User: How can a nanobody cover the aromatic and aliphatic side chains of a site on the bacterial protein YyaQ while also satisfying the charges and backbone groups among them?

Target: MNVAANKIGLPSGDEINIVNLKAKPEEIGSLRRIKGIYSAYHMDKEHWISVHLGEIEEALLWELVDESFYLTVKK

Starting nanobody: QVQLQESGGGLVQAGGSLRLSCAASGNLDDIEVDGWYRQAPGKEREFVAGILDDLTNVADSVKGRFTISRDNAKNTVYLQMNSLKPEDTAVYYCAALDGVTQVSYWGQGTQVTVSS

Computed backbone of the complex, before any changes:
Amino acid sequence: MNVAANKIGLPSGDEINIVNLKAKPEEIGSLRRIKGIYSAYHMDKEHWISVHLGEIEEALLWELVDESFYLTVKK
Amino acid sequence: QVQLQESGGGLVQAGGSLRLSCAASGNLDDIEVDGWYRQAPGKEREFVAGILDDLTNVADSVKGRFTISRDNAKNTVYLQMNSLKPEDTAVYYCAALDGVTQVSYWGQGTQVTVSS
């Protein structure tokens, strides 16, 4: 989704492309230290992250996507 | 709600090719990621391929052999499988991640069997 960068705490009003992904709550603190990973936009910040598609390392993106698929399975 | 239906599976000789299709229906406005997973007997479901906007990825075990693509006019995601090996034998599932409802949707699976 496209959002203004300042909606995730960046110093710009420019539009960026993000995806919200579910992550394990114990990993979120360390994940948010990585460039391209920020506090969740409009989601529970204890279980979600916002990933900046223009900044994230592609291999890490797909690891996070895979985990998000497993964590969001309907039961 | 989103419904996913796989097709295109079957029996193929090693070295052959198949194209799997994942037809999507329902409210697709908020689907952000499409993917293919597979599960062989006695194994865990594993990632095969994913597509997000213009970004694509395939698992290392299928790199150079499998390609994911999407036809937005048909709401269909494809997995082109070339140079098939017996180890590719599995049930293949398509999956979609909704960026708003925050759930993943999964198809029922299609069997791919590669004989030597």

Advisor: It needs nonpolar surface of matching shape, with well-placed hydrogen-bond partners. All structures and binding effects here are computed, not measured, and may be mistaken. Numbering runs sequentially along each chain, without an antibody scheme, and every edit is on the binder.

User: Take leucine 97 to tyrosine and valine 103 to leucine, in CDR3. Leu97 rests on target Phe69 and Thr72, and Val103 on target Lys74. How does affinity compare with the start?

Advisor: Predicted affinity matches closely, so the start remains the working design. Tyr97 keeps target Phe69 and trades Thr72 for a hydrogen bond to the Asn20 backbone, perhaps an even exchange. Leu103 still meets target Lys74.

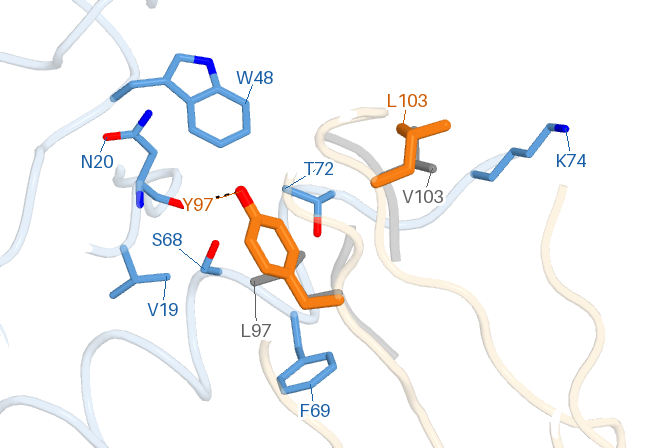
Leucine 97 to tyrosine and valine 103 to leucine near target Asn20, Phe69 and Lys74, with old side chains gray, new ones orange and target residues blue. Here and below, any dashes link polar atoms that lie close in one sampled model; the description keeps to bonds found in a majority of the models.

User: Is binding worse with leucine 55 to tyrosine in CDR2 and tyrosine 105 to valine in CDR3? Leu55 grazes target Glu58, Leu61 and Trp62, and Tyr105 grazes target Lys74.

Advisor: No, it is predicted to be equivalent, and neither edit is kept. Tyr55 contacts target Leu53 and hydrogen-bonds to its backbone, while Val105 has no lasting contact. Binder Leu52 loses target Trp62, possibly cancelling the gain.

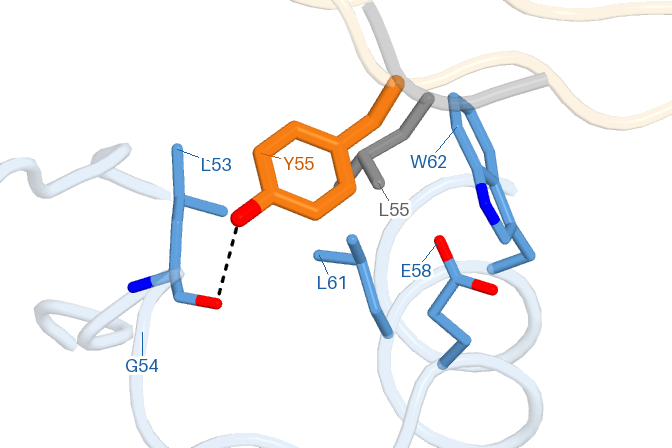
Leucine 55 to tyrosine near target Leu53 and Trp62.

User: Consider glycine 50 to alanine in CDR2 and serine 104 to aspartate in CDR3. Gly50 skims target Trp62, while Ser104 hydrogen-bonds to the target backbone at Phe69, Thr72 and Val73. Which way does binding move?

Advisor: Downward, in the prediction. Ala50 meets target Trp62, and Asp104 forms a salt bridge with target Lys22 but loses the backbone bonds. The charge pair may not repay that loss, though either edit could be responsible.

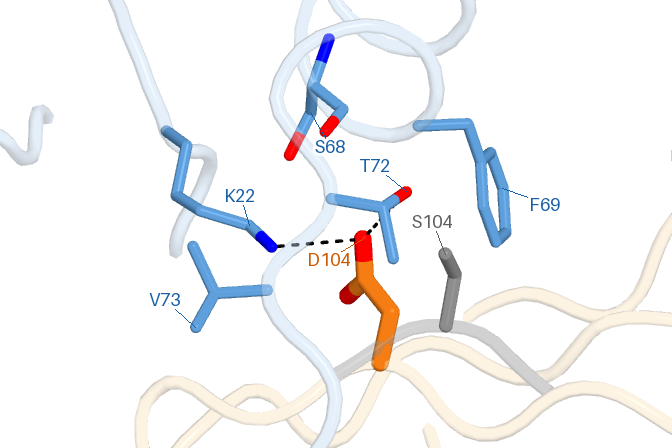
Serine 104 to aspartate near target Lys22, Phe69 and Thr72.

User: From those same contacts, would glycine 50 to aspartate and serine 104 to methionine hurt the binder's grip?

Advisor: Yes, predicted binding weakens greatly. No reliable pose emerges, so the new contacts are unknown. Losing serine's hydroxyl and placing a charge beside target Trp62 are both plausible costs.

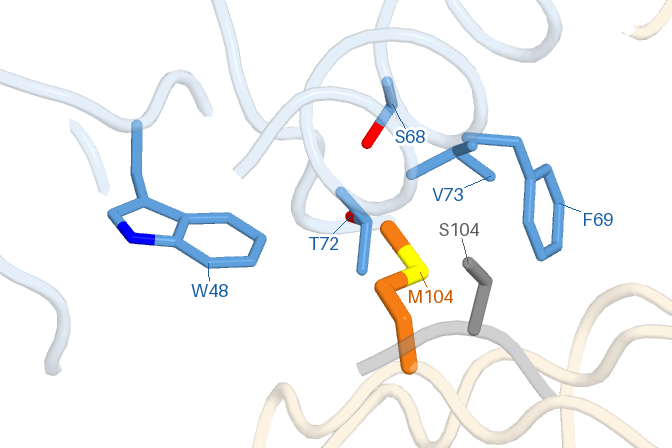
Serine 104 to methionine with target Phe69, Thr72 and Val73.

User: How does glycine 35 to histidine in CDR1, with leucine 52 to isoleucine in CDR2, compare with the working design? Gly35 brushes target Phe69, and Leu52 lies against target Leu53 and Trp62.

Advisor: Its predicted binding falls short. His35 reaches target Trp62, Val65 and Phe69, while Ile52 swaps target Leu53 for Leu61. Binder Leu97 and Ser104 each give up an interaction with target Thr72, suggesting that added bulk or altered branching shifts the fit.

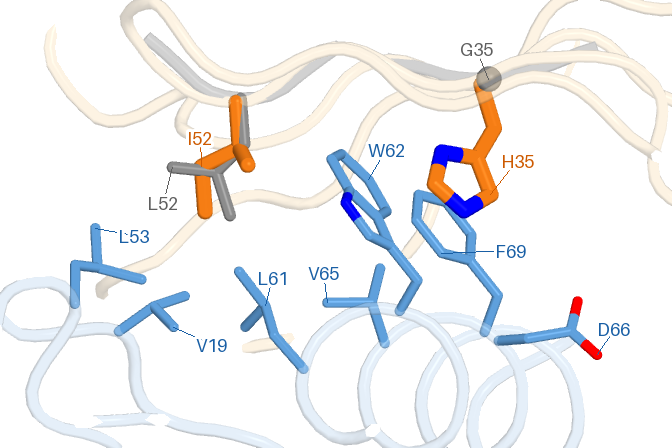
Glycine 35 to histidine and leucine 52 to isoleucine near target Trp62 and Phe69.

User: Is binding worse with aspartate 53 to glutamate in CDR2 and glutamine 102 to glutamate in CDR3? Asp53 hydrogen-bonds to target Asn17, and Gln102 leans on target Met43 and Trp48.

Advisor: No, it is predicted to be better, and both edits enter the working design. Glu53 keeps the bond to target Asn17, and Glu102 stays against target Trp48. These contacts do not explain the gain.

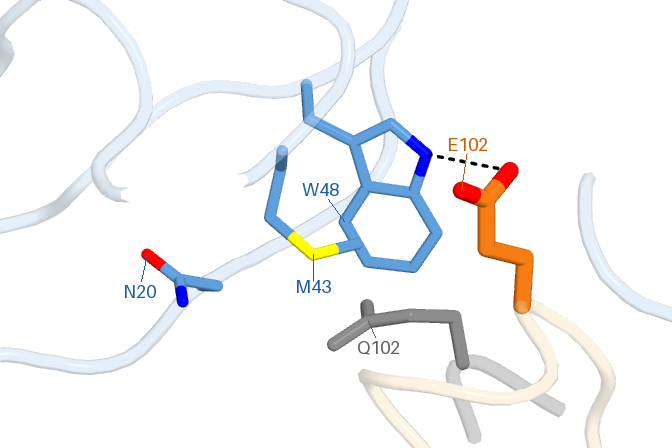
Glutamine 102 to glutamate near target Met43 and Trp48.

User: In CDR3, Gly99 hardly reaches target Met43, and Val103 now just brushes target Thr72. Which direction does binding take with glycine 99 to alanine and valine 103 to tyrosine?

Advisor: Upward: modelled binding improves, and both edits carry forward. Ala99 settles against target Met43 and Trp48, and Tyr103 against target Lys74. Burying more nonpolar surface probably helps, though this design cannot separate the two contributions.

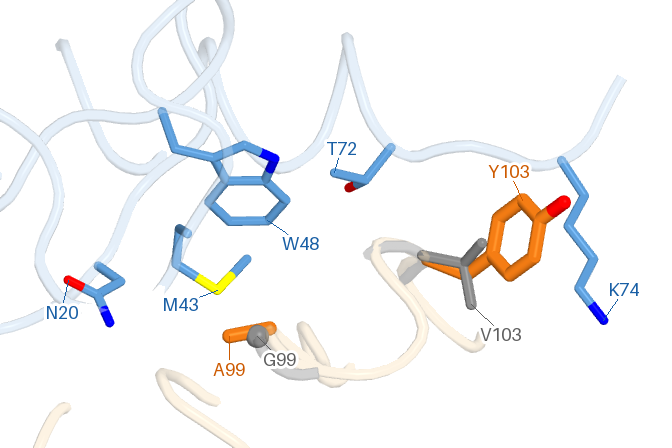
Glycine 99 to alanine and valine 103 to tyrosine near target Met43, Trp48 and Lys74.

User: Would glutamate 53 to tyrosine and leucine 97 to phenylalanine loosen the grip? Glu53 hydrogen-bonds to target Asn17 and the Met1 backbone, and Leu97 touches target Phe69 and Thr72.

Advisor: Yes, weaker binding is expected. Phe97 adds target Leu21 and Trp48, but Tyr53 loses target Asn17 while gaining Leu53. Binder Glu32 also loses its bond to the target Asn20 backbone. The lost hydrogen bonds may outweigh the extra packing.

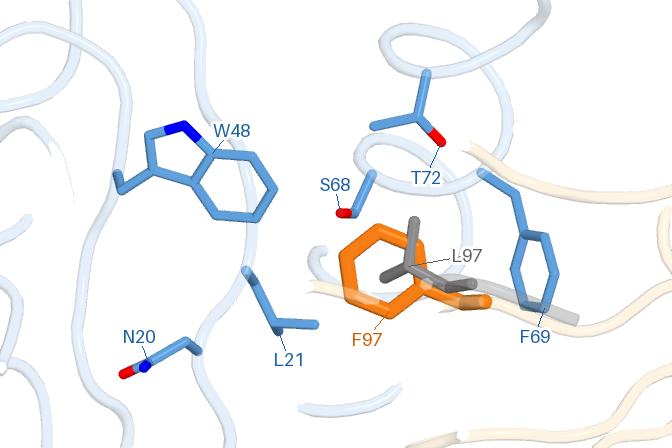
Leucine 97 to phenylalanine near target Leu21, Trp48 and Phe69.

User: How does glycine 35 to valine with glutamate 102 to tyrosine compare? Gly35 skims target Phe69, while Glu102 now touches target Met43 and hydrogen-bonds to Trp48.

Advisor: It trails the working design in predicted affinity. Val35 meets target Phe69, and Tyr102 spreads over target Met1, Val19, Asn20 and Trp48. Binder Glu32 switches its hydrogen bond from target Asn20 to Met1, so the larger residues may force a poorer pose.

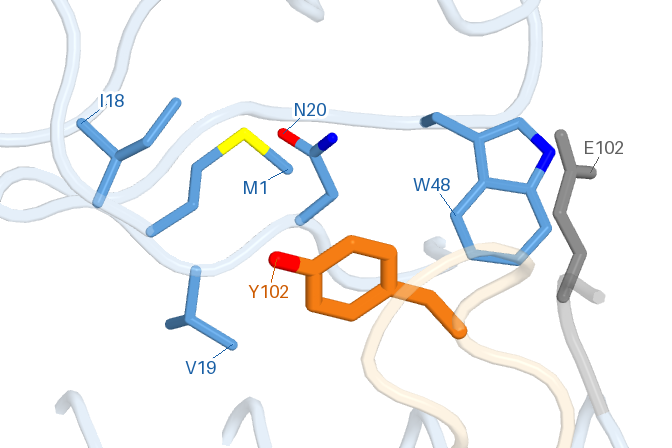
Glutamate 102 to tyrosine near target Asn20 and Trp48, with the old binder overlaid on the new pose.

User: Is binding worse with glutamate 32 to aspartate in CDR1 and tyrosine 103 to alanine? Glu32 contacts target Val19 and bonds to the Asn20 backbone, and Tyr103 lies along target Lys74.

Advisor: No, it is computed to be about equal, and the working design stands. The shorter Asp32 keeps target Val19 but loses Asn20, and Ala103 only grazes target Thr72 and Lys74. New contacts, binder Leu97 with target Ser68 and binder Ala99 with target Asn20, may compensate.

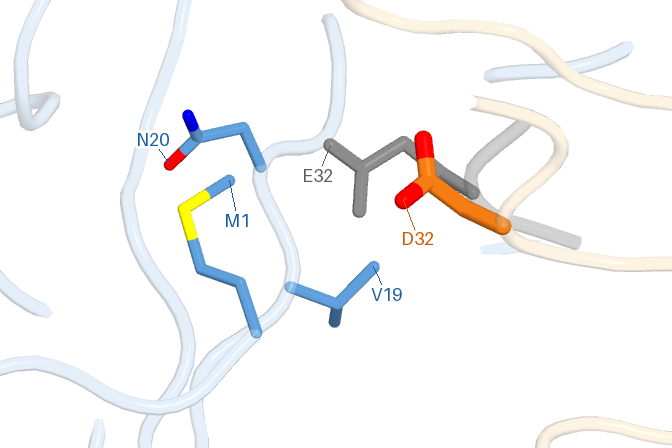
Glutamate 32 to aspartate near target Val19 and Asn20.

User: Which way does binding go with isoleucine 51 to leucine in CDR2 and serine 104 to tyrosine? Ile51 scarcely meets target Trp62, and Ser104 holds the target backbone around Thr72.

Advisor: Downward: predicted binding deteriorates. Leu51 remains peripheral. Tyr104 packs broadly and hydrogen-bonds to target Ser68 and the Lys22 backbone, but serine's bonds disappear. This spot seems to prefer a hydroxyl held close to the main chain.

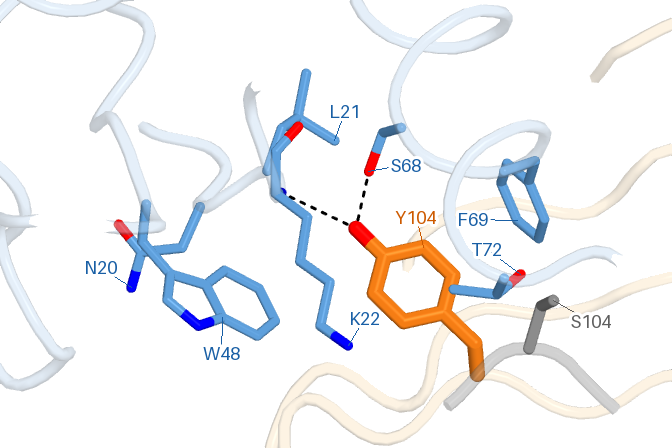
Serine 104 to tyrosine near target Lys22, Ser68 and Thr72.

User: Would alanine 99 to isoleucine and valine 100 to alanine, both in CDR3, hurt binding? Ala99 touches target Met43 and Trp48, and Val100 has no persistent contact.

Advisor: No, they improve predicted binding and join the working design. Ile99 meets the same target pair, while Ala100 still lacks a steady partner. Isoleucine plausibly covers that hydrophobic patch more fully, although its effect is not isolated.

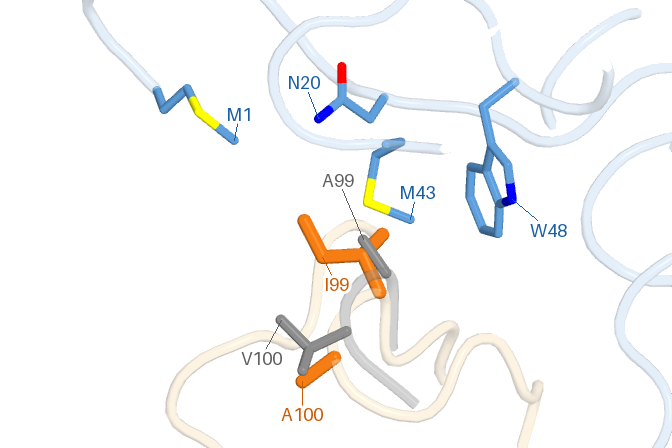
Alanine 99 to isoleucine and valine 100 to alanine near target Met43 and Trp48.

User: How does leucine 52 to phenylalanine with glutamate 102 to phenylalanine compare? Leu52 contacts target Leu53, Leu61 and Trp62, and Glu102 contacts target Met43 and Trp48.

Advisor: It falls far short in predicted affinity. Phe52 exchanges target Leu61 for Val19, and Phe102 keeps glutamate's neighbors. Binder Glu32 and Glu53 lose their bonds to the target backbone, suggesting that one or both rings displace nearby loops.

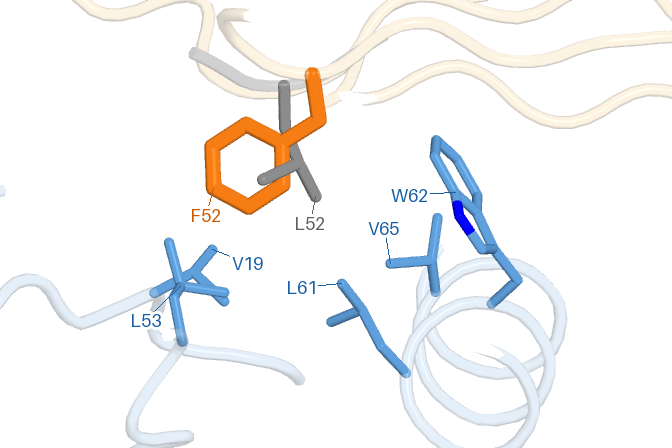
Leucine 52 to phenylalanine near target Val19, Leu53 and Trp62.

User: Is the design with asparagine 57 to tyrosine in CDR2 and tyrosine 103 to alanine worse? Asn57 rests on target Trp62, and Tyr103 on target Lys74.

Advisor: No, modelled binding is equivalent, and neither edit is adopted. Both positions keep their partners, and binder Phe47 gains target Trp62, Val65 and Asp66. Alanine is again tolerated at 103, so that ring appears dispensable.

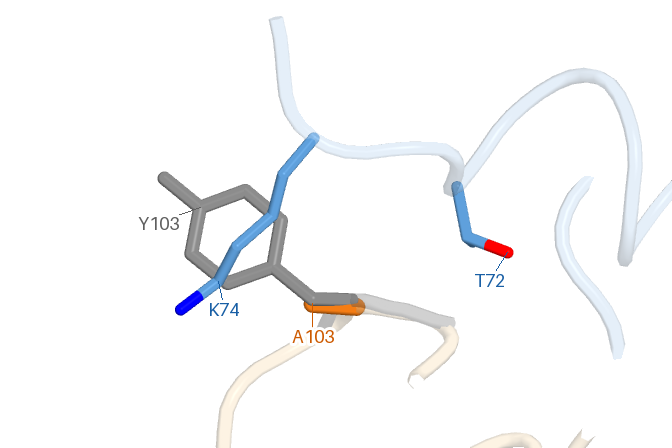
Tyrosine 103 to alanine near target Thr72 and Lys74.

User: What is the direction for glutamate 32 to tryptophan and asparagine 57 to isoleucine? Glu32 touches target Val19 and bonds to the Asn20 backbone, while Asn57 meets target Trp62.

Advisor: Steeply downward, by prediction. Trp32 abandons both partners for target Met1. Ile57 covers target Leu61, Trp62 and Val65, but binder Leu52 comes away from target Leu53 and Trp62. The new hydrophobic contacts seem to displace more useful ones.

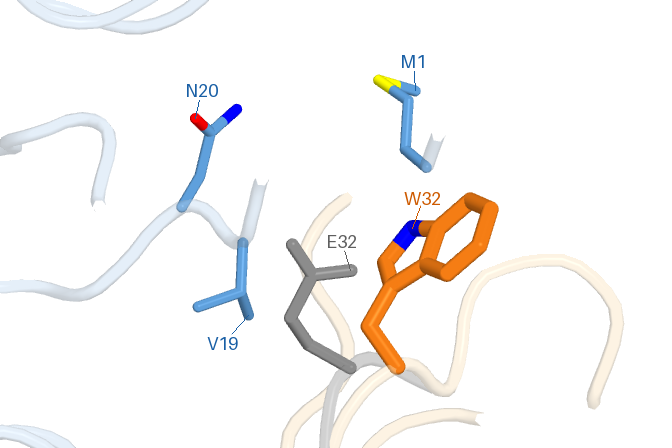
Glutamate 32 to tryptophan near target Met1, Val19 and Asn20.

User: Would glutamate 32 to aspartate with leucine 97 to tyrosine weaken the hold? Glu32 engages target Val19 and Asn20, and Leu97 engages target Phe69 and Thr72.

Advisor: Yes, the predicted loss is large. Asp32 hardly reaches target Val19, Tyr97 adds target Trp48, and binder Glu53 loses its bond to target Met1. Each edit appeared earlier in a design that held steady, so their cost probably depends on each other or on the surrounding sequence.

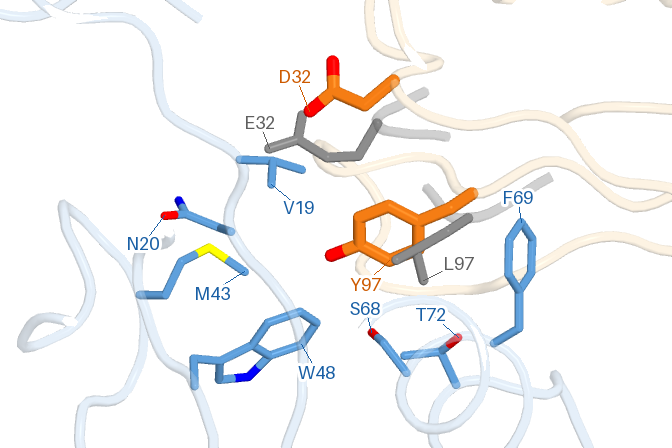
Glutamate 32 to aspartate and leucine 97 to tyrosine near target Val19, Trp48 and Phe69.

User: How does glycine 50 to glutamine with tyrosine 103 to threonine compare? Gly50 lightly touches target Trp62, and Tyr103 lies against target Lys74.

Advisor: Its computed binding is far below the working design's. Thr103 keeps target Lys74, while Gln50 presses on target Trp62 and Val65, and binder Trp106 loses target Phe69. Since 103 tolerates other substitutions, crowding at 50 is the likelier cause.

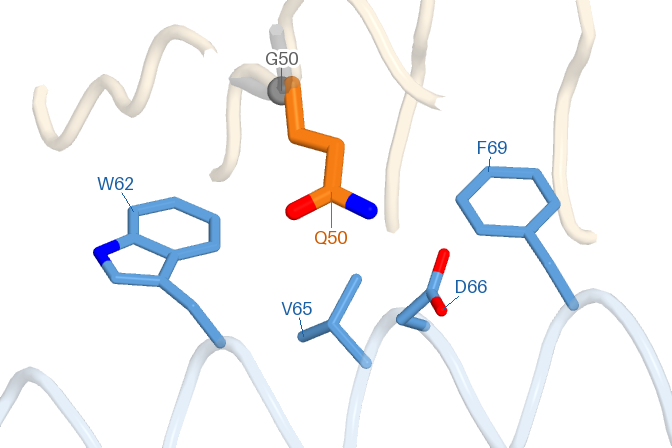
Glycine 50 to glutamine near target Trp62 and Val65.

User: Which design is best overall, and what does this target want?

Advisor: The best carries aspartate 53 to glutamate, glycine 99 to isoleucine, valine 100 to alanine, glutamine 102 to glutamate and valine 103 to tyrosine. It is predicted to bind far better than the start, with a confidently modelled interface.

Final nanobody: QVQLQESGGGLVQAGGSLRLSCAASGNLDDIEVDGWYRQAPGKEREFVAGILEDLTNVADSVKGRFTISRDNAKNTVYLQMNSLKPEDTAVYYCAALDIATEYSYWGQGTQVTVSS

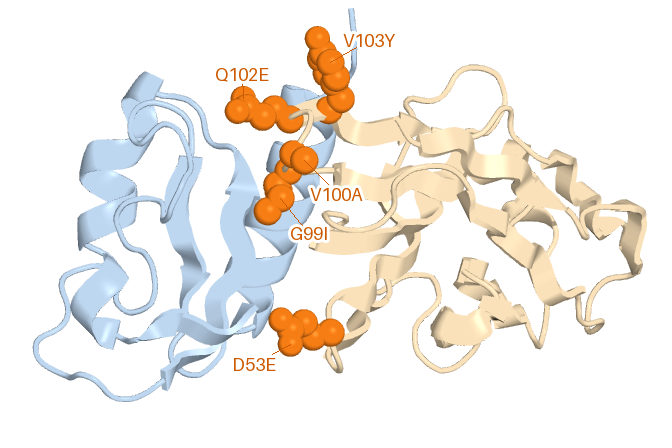
The final complex, with the target pale blue, the binder pale orange and side chains that differ from the start as orange spheres.

The predictions favor surrounding target Phe69 with binder Val33, Tyr37, Ala95, Leu97 and Trp106, with Tyr37 also hydrogen-bonding to target Asp66. They favor aliphatic side chains on the other hydrophobic patches: Leu52 against target Trp62, and Ile99 against target Met43 and Trp48, where binder Glu102 also sits. For polar contacts, they favor a small serine at 104 to bond with the target backbone around Thr72, and glutamates at 32 and 53 to reach target Asn20 and Asn17. Binder position 103 is permissive.

Because the edits come in pairs, blame is tentative. Still, the predictions favor keeping binder glycines 35 and 50, leaving Ser104 in place, and avoiding aromatic rings at 32, 52, 53, 97 and 102, where extra packing often comes at the expense of existing hydrogen bonds.